Scientist: The target is a bacterial DUF1499 domain-containing protein: MVSSGSGAGVEGLGATENKLAPCPNSPNCVSTQSEAKRHAMEPLPYLQTREASKERILSILKGMRRMEIVTLTESTIHVKFRTALWKFVDDVEFLFDDRTRAVHFRSASRVGYYDFGLNRRRMKEISEKYLEAVEN

The starting nanobody, numbered sequentially along its chain, is: EVQLVESGGGLVQTGDSLRLSCAASGSTFEINVMAWFRQAPGKQRELVARVMLDGSTYYADFAKVRFTISRDTAKQTVYLQMSSLRPEDTAVYYCAVRDEEGGYWGQGTQVTVSS

A model of the two together, with the target as the first chain:
Amino acid sequence: MVSSGSGAGVEGLGATENKLAPCPNSPNCVSTQSEAKRHAMEPLPYLQTREASKERILSILKGMRRMEIVTLTESTIHVKFRTALWKFVDDVEFLFDDRTRAVHFRSASRVGYYDFGLNRRRMKEISEKYLEAVEN
Amino acid sequence: EVQLVESGGGLVQTGDSLRLSCAASGSTFEINVMAWFRQAPGKQRELVARVMLDGSTYYADFAKVRFTISRDTAKQTVYLQMSSLRPEDTAVYYCAVRDEEGGYWGQGTQVTVSS
């Protein structure tokens, strides 16, 4: 099913020009759009439609602890996670790219330098759960 | 490998001030975050305040008005200035730090505030 694109409205929202922020030079960031291997992760394929893909991502996120939605648009999801003890905040952003039918993401800590693999581990968990829907 | 030595705790009266200090030693890496936590009897350990290497701070709501965190990077020391102390501030106060290898805790210093 092809979803209607009416109302999306953001000029320049193409795969090559529609980007998540680059990762800083610190290890507490991962991104599907980073060229640096220490930050890089693989984007996820769409399900049937952008909306199906987005709903699957949201369903996974809502089952996770200490998650809060910051912004939700037709082609993006921005959530934050707060750690229990130190109260650090990590931002997780998704970009749904219709041109390539890929879900891009970036997960980064707002402060600090080392995250002890937390950002990569979080996105690996989300990716694995998401891919269960693709494989079935 | 990182060792933390707290000092400055004790028994004081309601309304008094105390200054806690914590010196970090043995770190071969830059200490990114220094913090104070506290744990009252029967309660979970909770963040009081943290200060980043760039000087930015975070305070728990109960601490925002009455407590001030600061660090001396040259001495690798973090301070907590506590003012207008109340009996509910009675707790063991723990110094904590993080560097690129991990997080480290001090042994704790007792603060007791009598009415």

Where is the site?

Colleague: It comprises target strand residues R82, K87, F88 and V111, and loop residues L85, W86 and G112 through F116. All structures and binding effects here are predictions, not experimental findings. The starting nanobody, our first working design, has no reliable placement on the target.

Scientist: How do the binder edits V33→P in CDR1 and E100→D in CDR3 affect binding?

Colleague: Unfavourably: predicted binding suffers. Neither design docks convincingly, so contacts cannot explain why.

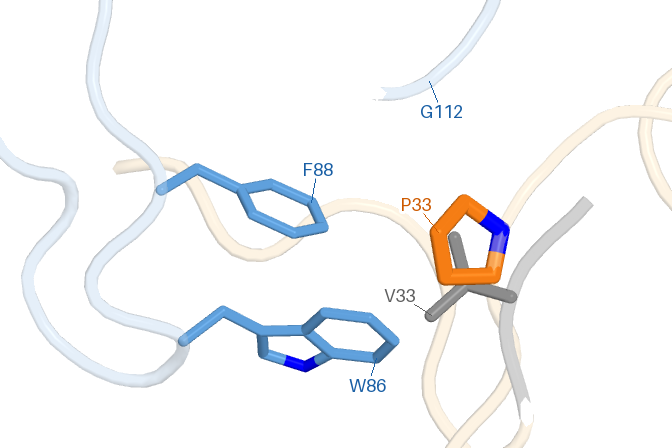
V33→P near target W86, F88 and G112, with the old side chain gray, the new orange and target residues blue. Dashes in these pictures mark polar contacts in a single prediction; a bond that most other predictions lack is treated as absent in the text.

Scientist: Is the binder improved by R98→F and E100→Y in CDR3?

Colleague: It appears not; modelled binding worsens. With these added aromatics, its placement remains uncertain.

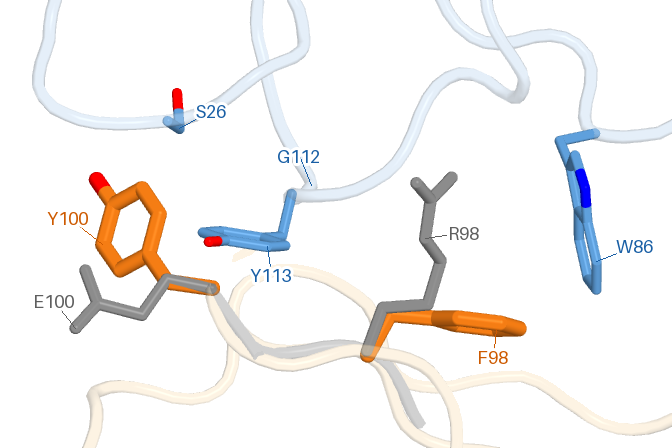
R98→F and E100→Y near target W86, G112 and Y113, with the old binder laid onto the new pose.

Scientist: What happens with R50→S in CDR2, plus D99→E and E100→A in CDR3?

Colleague: Predicted binding goes down, again without trustworthy contacts to interpret.

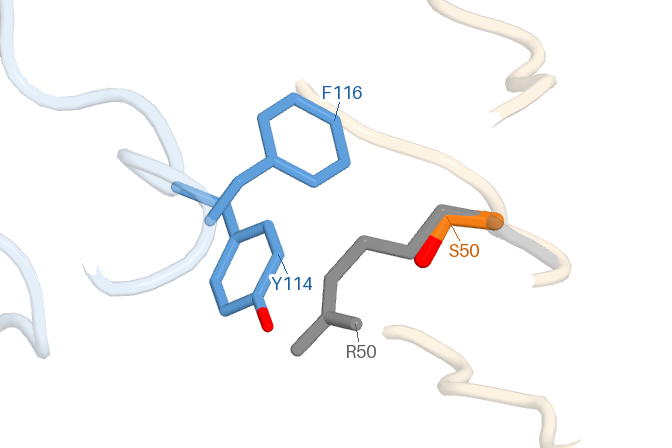
R50→S near target Y114 and F116, with the old binder laid onto the new pose.

Scientist: Characterise the effect of N32→D in CDR1.

Colleague: Very favourable: predicted binding improves greatly, and this mutant becomes the working design. A defined pose emerges, with D32 against target G112, Y113 and Y114, hydrogen-bonding to Y113's backbone. Aspartate is about the size of asparagine, but its carboxylate may accept a backbone hydrogen bond better.

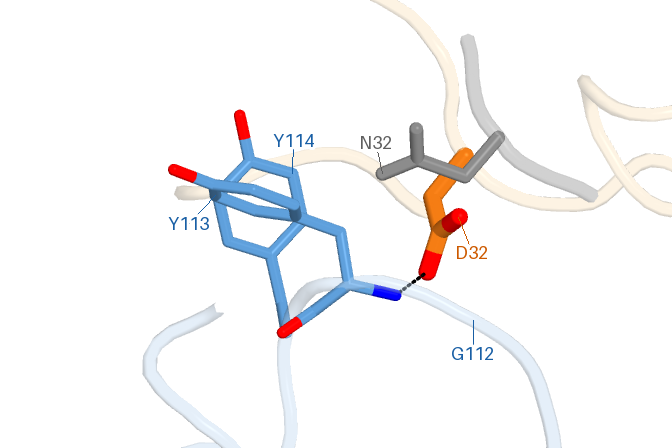
N32→D beside target G112, Y113 and Y114.

Scientist: Do D32→L and, in CDR2, Y58→A improve it?

Colleague: It appears not; computed binding worsens sharply and the pose becomes uncertain. Leucine's side chain cannot hydrogen-bond to target Y113, and alanine lacks the ring that rests on target K87. Either loss could matter.

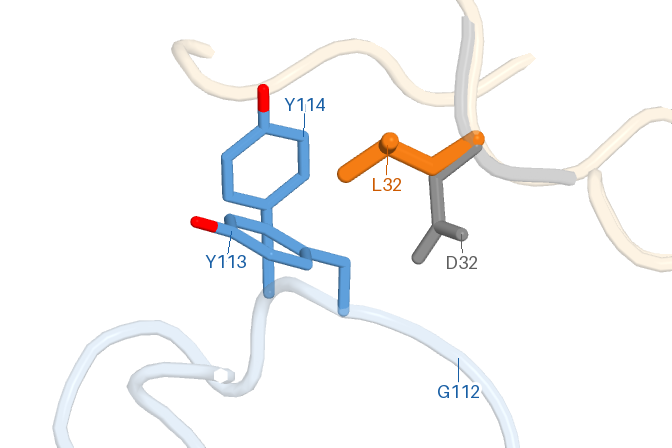
D32→L laid onto the earlier pose, near target G112, Y113 and Y114.

Scientist: What happens in the R50→K, D99→L mutant?

Colleague: Predicted binding drops steeply, leaving no dependable pose. Binder R50 hydrogen-bonds to the backbone of target W86 and K87 and lies against F88, whereas D99 only grazes target Y114 and F116. Lysine keeps the charge but may not replace arginine's flat, bond-donating tip.

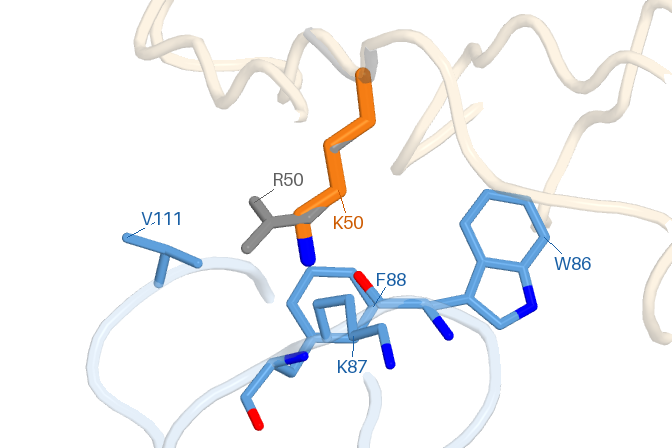
R50→K laid onto the earlier pose, near target W86, K87 and F88.

Scientist: What is the effect of R50→L alone?

Colleague: Very unfavourable: modelled binding suffers badly, and placement becomes unreliable. Leucine cannot supply arginine's bonds to the target backbone, suggesting that hydrophobicity alone is insufficient here.

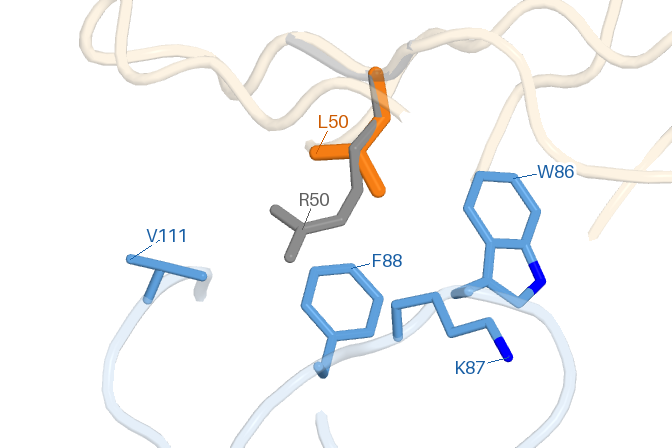
R50→L laid onto the earlier pose, near target W86, K87 and F88.

Scientist: Is the binder improved by E101→Y and G103→E in CDR3?

Colleague: It appears so; predicted binding rises, and both edits join the working design. Position 101 only brushes target F116, before and after. G103 has no steady contact, but E103 leans on target W86 and hydrogen-bonds to it, plausibly through the indole NH. That may help, though neither edit is isolated.

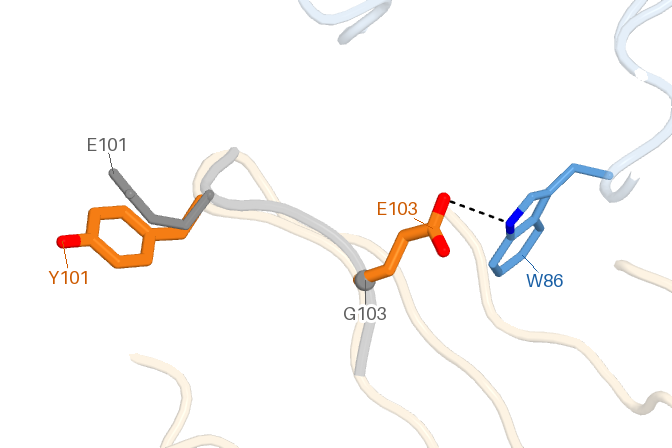
G103→E and E101→Y with target W86.

Scientist: What happens with R50→W, R98→M and D99→I?

Colleague: Binding is expected to fall. W50 touches target W86, F88 and V111, keeping the backbone bond to W86 but losing that to K87. M98 retains R98's contacts with target W86 and F116 and adds F88, but loses a bond to Y114's backbone. I99 stays peripheral. The extra packing perhaps fails to repay the lost hydrogen bonds.

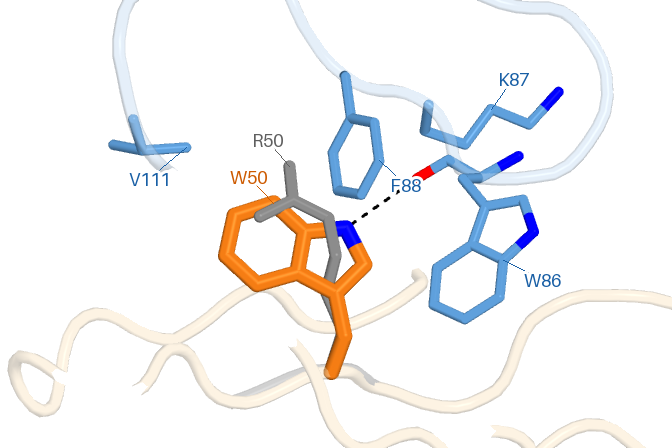
R50→W beside target W86, K87, F88 and V111.

Scientist: Characterise D32→E, R50→N and Y58→Q together.

Colleague: Very unfavourable: predicted binding suffers heavily, with no clear pose. Glutamate may be too long for the bond to target Y113, asparagine too short to replace arginine, and glutamine a poorer surface for target K87. Their effects cannot be separated.

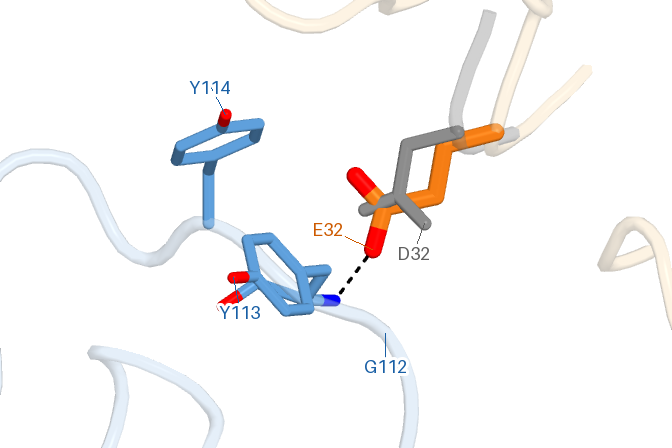
D32→E beside target G112, Y113 and Y114.

Scientist: Do V33→Q, D99→N and E103→Y improve the binder?

Colleague: It appears not; modelled binding is far worse and docking uncertain. V33 sits against target W86 and F88, where polar glutamine may fit poorly. Replacing E103 also removes the carboxylate bonded to W86.

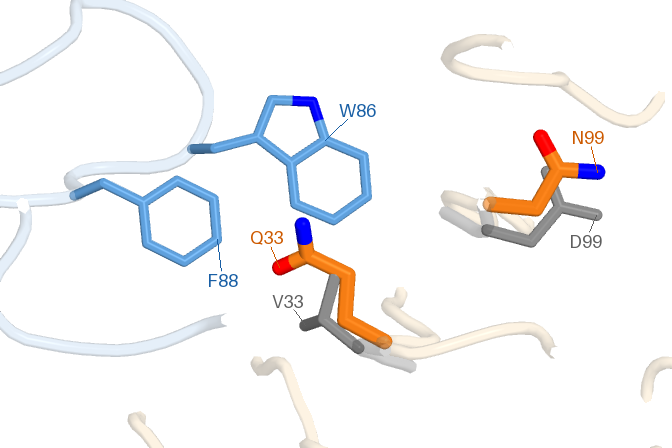
V33→Q and D99→N with target W86 and F88.

Scientist: What happens with D99→Y, E100→V and Y101→R?

Colleague: Predicted binding goes up, and all three enter the working design. Y99 still only skims target Y114 and F116, V100 takes over the contact with Y114, and R101 has no steady partner. Binder R98 now also reaches target F88. Less negative charge beside these aromatics may help, but the contacts single out no edit.

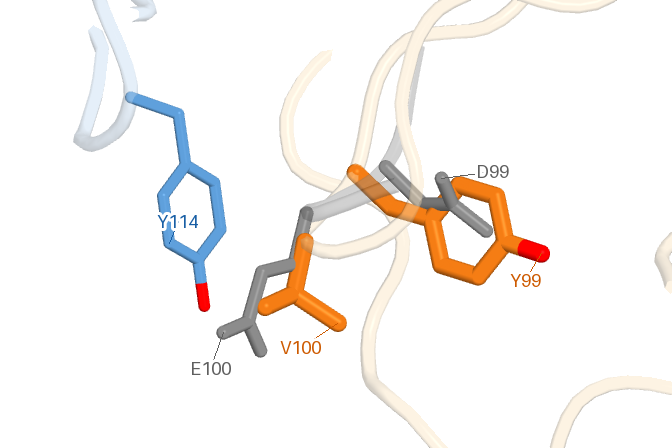
E100→V and D99→Y with target Y114.

Scientist: How do D32→F and R98→I affect binding?

Colleague: Unfavourably: computed binding suffers. I98 keeps contact with target W86, F88 and F116. F32 touches target Y113 and Y114 but loses G112, along with the backbone bonds D32 now makes to both tyrosines, a plausible cost.

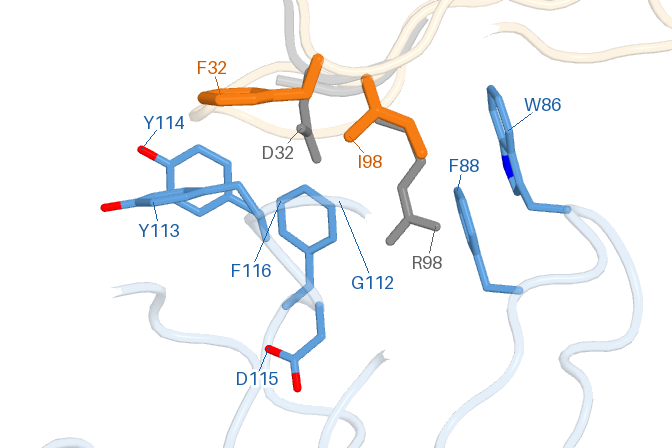
R98→I and D32→F with target W86, F88, Y113, Y114 and F116.

Scientist: Is the binder improved by V33→I and R98→K?

Colleague: It appears not; predicted binding worsens greatly. Both positions keep their aromatic partners, yet binder D32 loses its packing and backbone bond with target Y114. Even conservative edits may displace a neighbour.

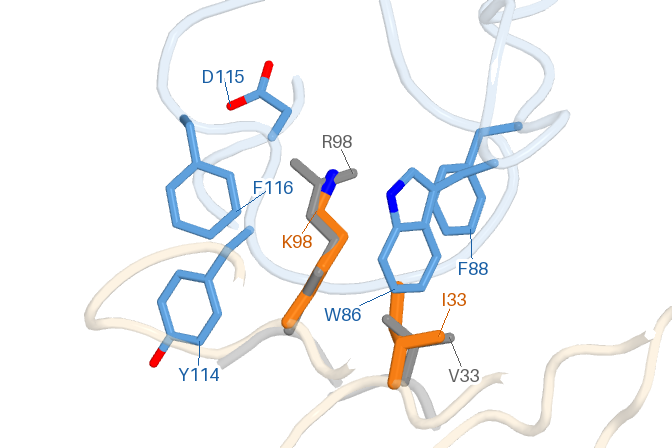
R98→K and V33→I with target W86, F88, Y114 and F116.

Scientist: What happens with Y58→P and, in CDR3, A96→K?

Colleague: Modelled binding plunges, and no credible pose remains. Little A96 lies against target W86, where lysine may not fit. Proline removes the ring contacting target K87 and could distort the binder's backbone.

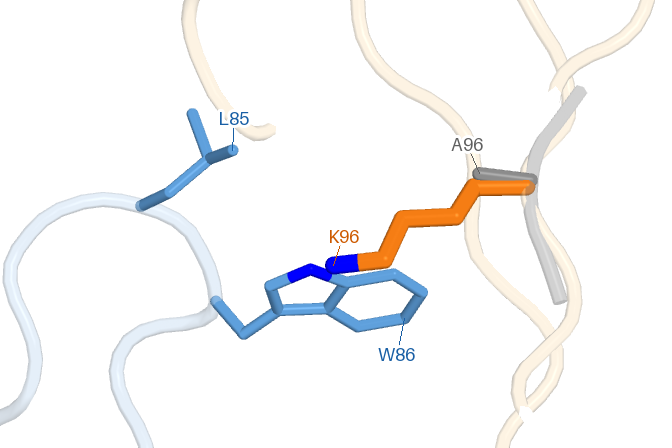
A96→K laid onto the earlier pose, near target L85 and W86.

Scientist: Characterise M52→N in CDR2, with Y58→A and R98→K.

Colleague: Very unfavourable: predicted binding suffers greatly. N52 keeps target V111 but loses F88, A58 loses target K87, and binder L47 loses target W86. K98 retains arginine's partners, so thinner packing elsewhere may contribute.

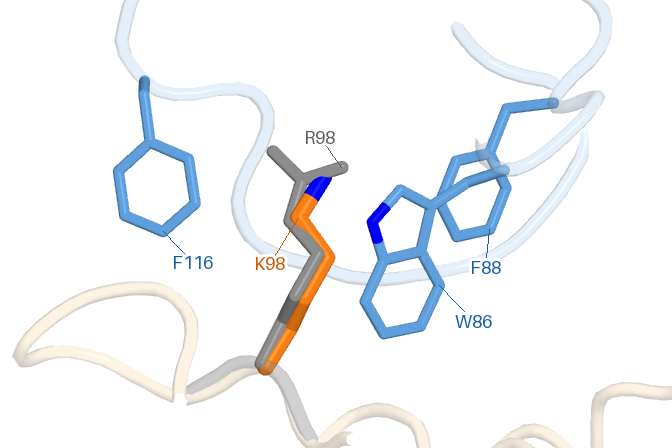
R98→K near target W86, F88 and F116, with the old binder laid onto the new pose.

Scientist: Does R98→P improve the binder?

Colleague: It appears not; computed binding worsens. P98 keeps target W86 and F116 but loses F88. Binder D32 and V100 stop packing against target Y114, E103 loses its bond to target W86, and binder R101 approaches the like-charged target R121. V100 and E103 gain target F116 and L85 respectively, suggesting that proline reshapes the loop.

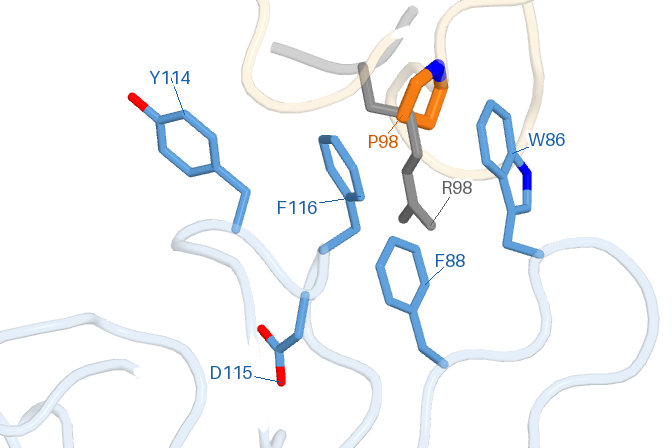
R98→P with target W86, F88, Y114 and F116.

Scientist: Which design is best overall?

Colleague: The working design carrying N32→D, D99→Y, E100→V, E101→R and G103→E: EVQLVESGGGLVQTGDSLRLSCAASGSTFEIDVMAWFRQAPGKQRELVARVMLDGSTYYADFAKVRFTISRDTAKQTVYLQMSSLRPEDTAVYYCAVRYVRGEYWGQGTQVTVSS

Its predicted binding is far better than the start's, with moderate confidence in the interface.

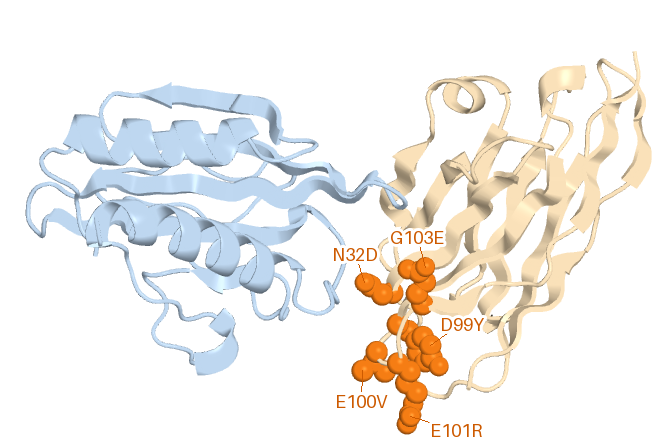
The final complex, with the target pale blue, the binder pale orange and side chains differing from the start as orange spheres.

Scientist: What does this target want from a binder?

Colleague: The predictions favour covering its aromatic rings while hydrogen-bonding to its backbone. On the binder, that means a short acceptor, D32, for target Y113 and Y114, and a long donor, R50, for target W86 and K87. R98 spans target W86, F88 and F116. Single edits support all three choices.

With evidence only from combined edits, they also favour compact V33 and A96 and an acceptor, E103, around target W86, hydrophobic M52 against target F88 and V111, aromatic Y58 against target K87, and nonpolar V100 against target Y114. The binder's unedited A35, F37, L47 and W105 complete the cover over target L85 to K87.

The predictions argue against trading backbone hydrogen bonds for hydrophobic bulk, crowding target W86, placing proline at binder position 98, or assuming lysine can replace arginine.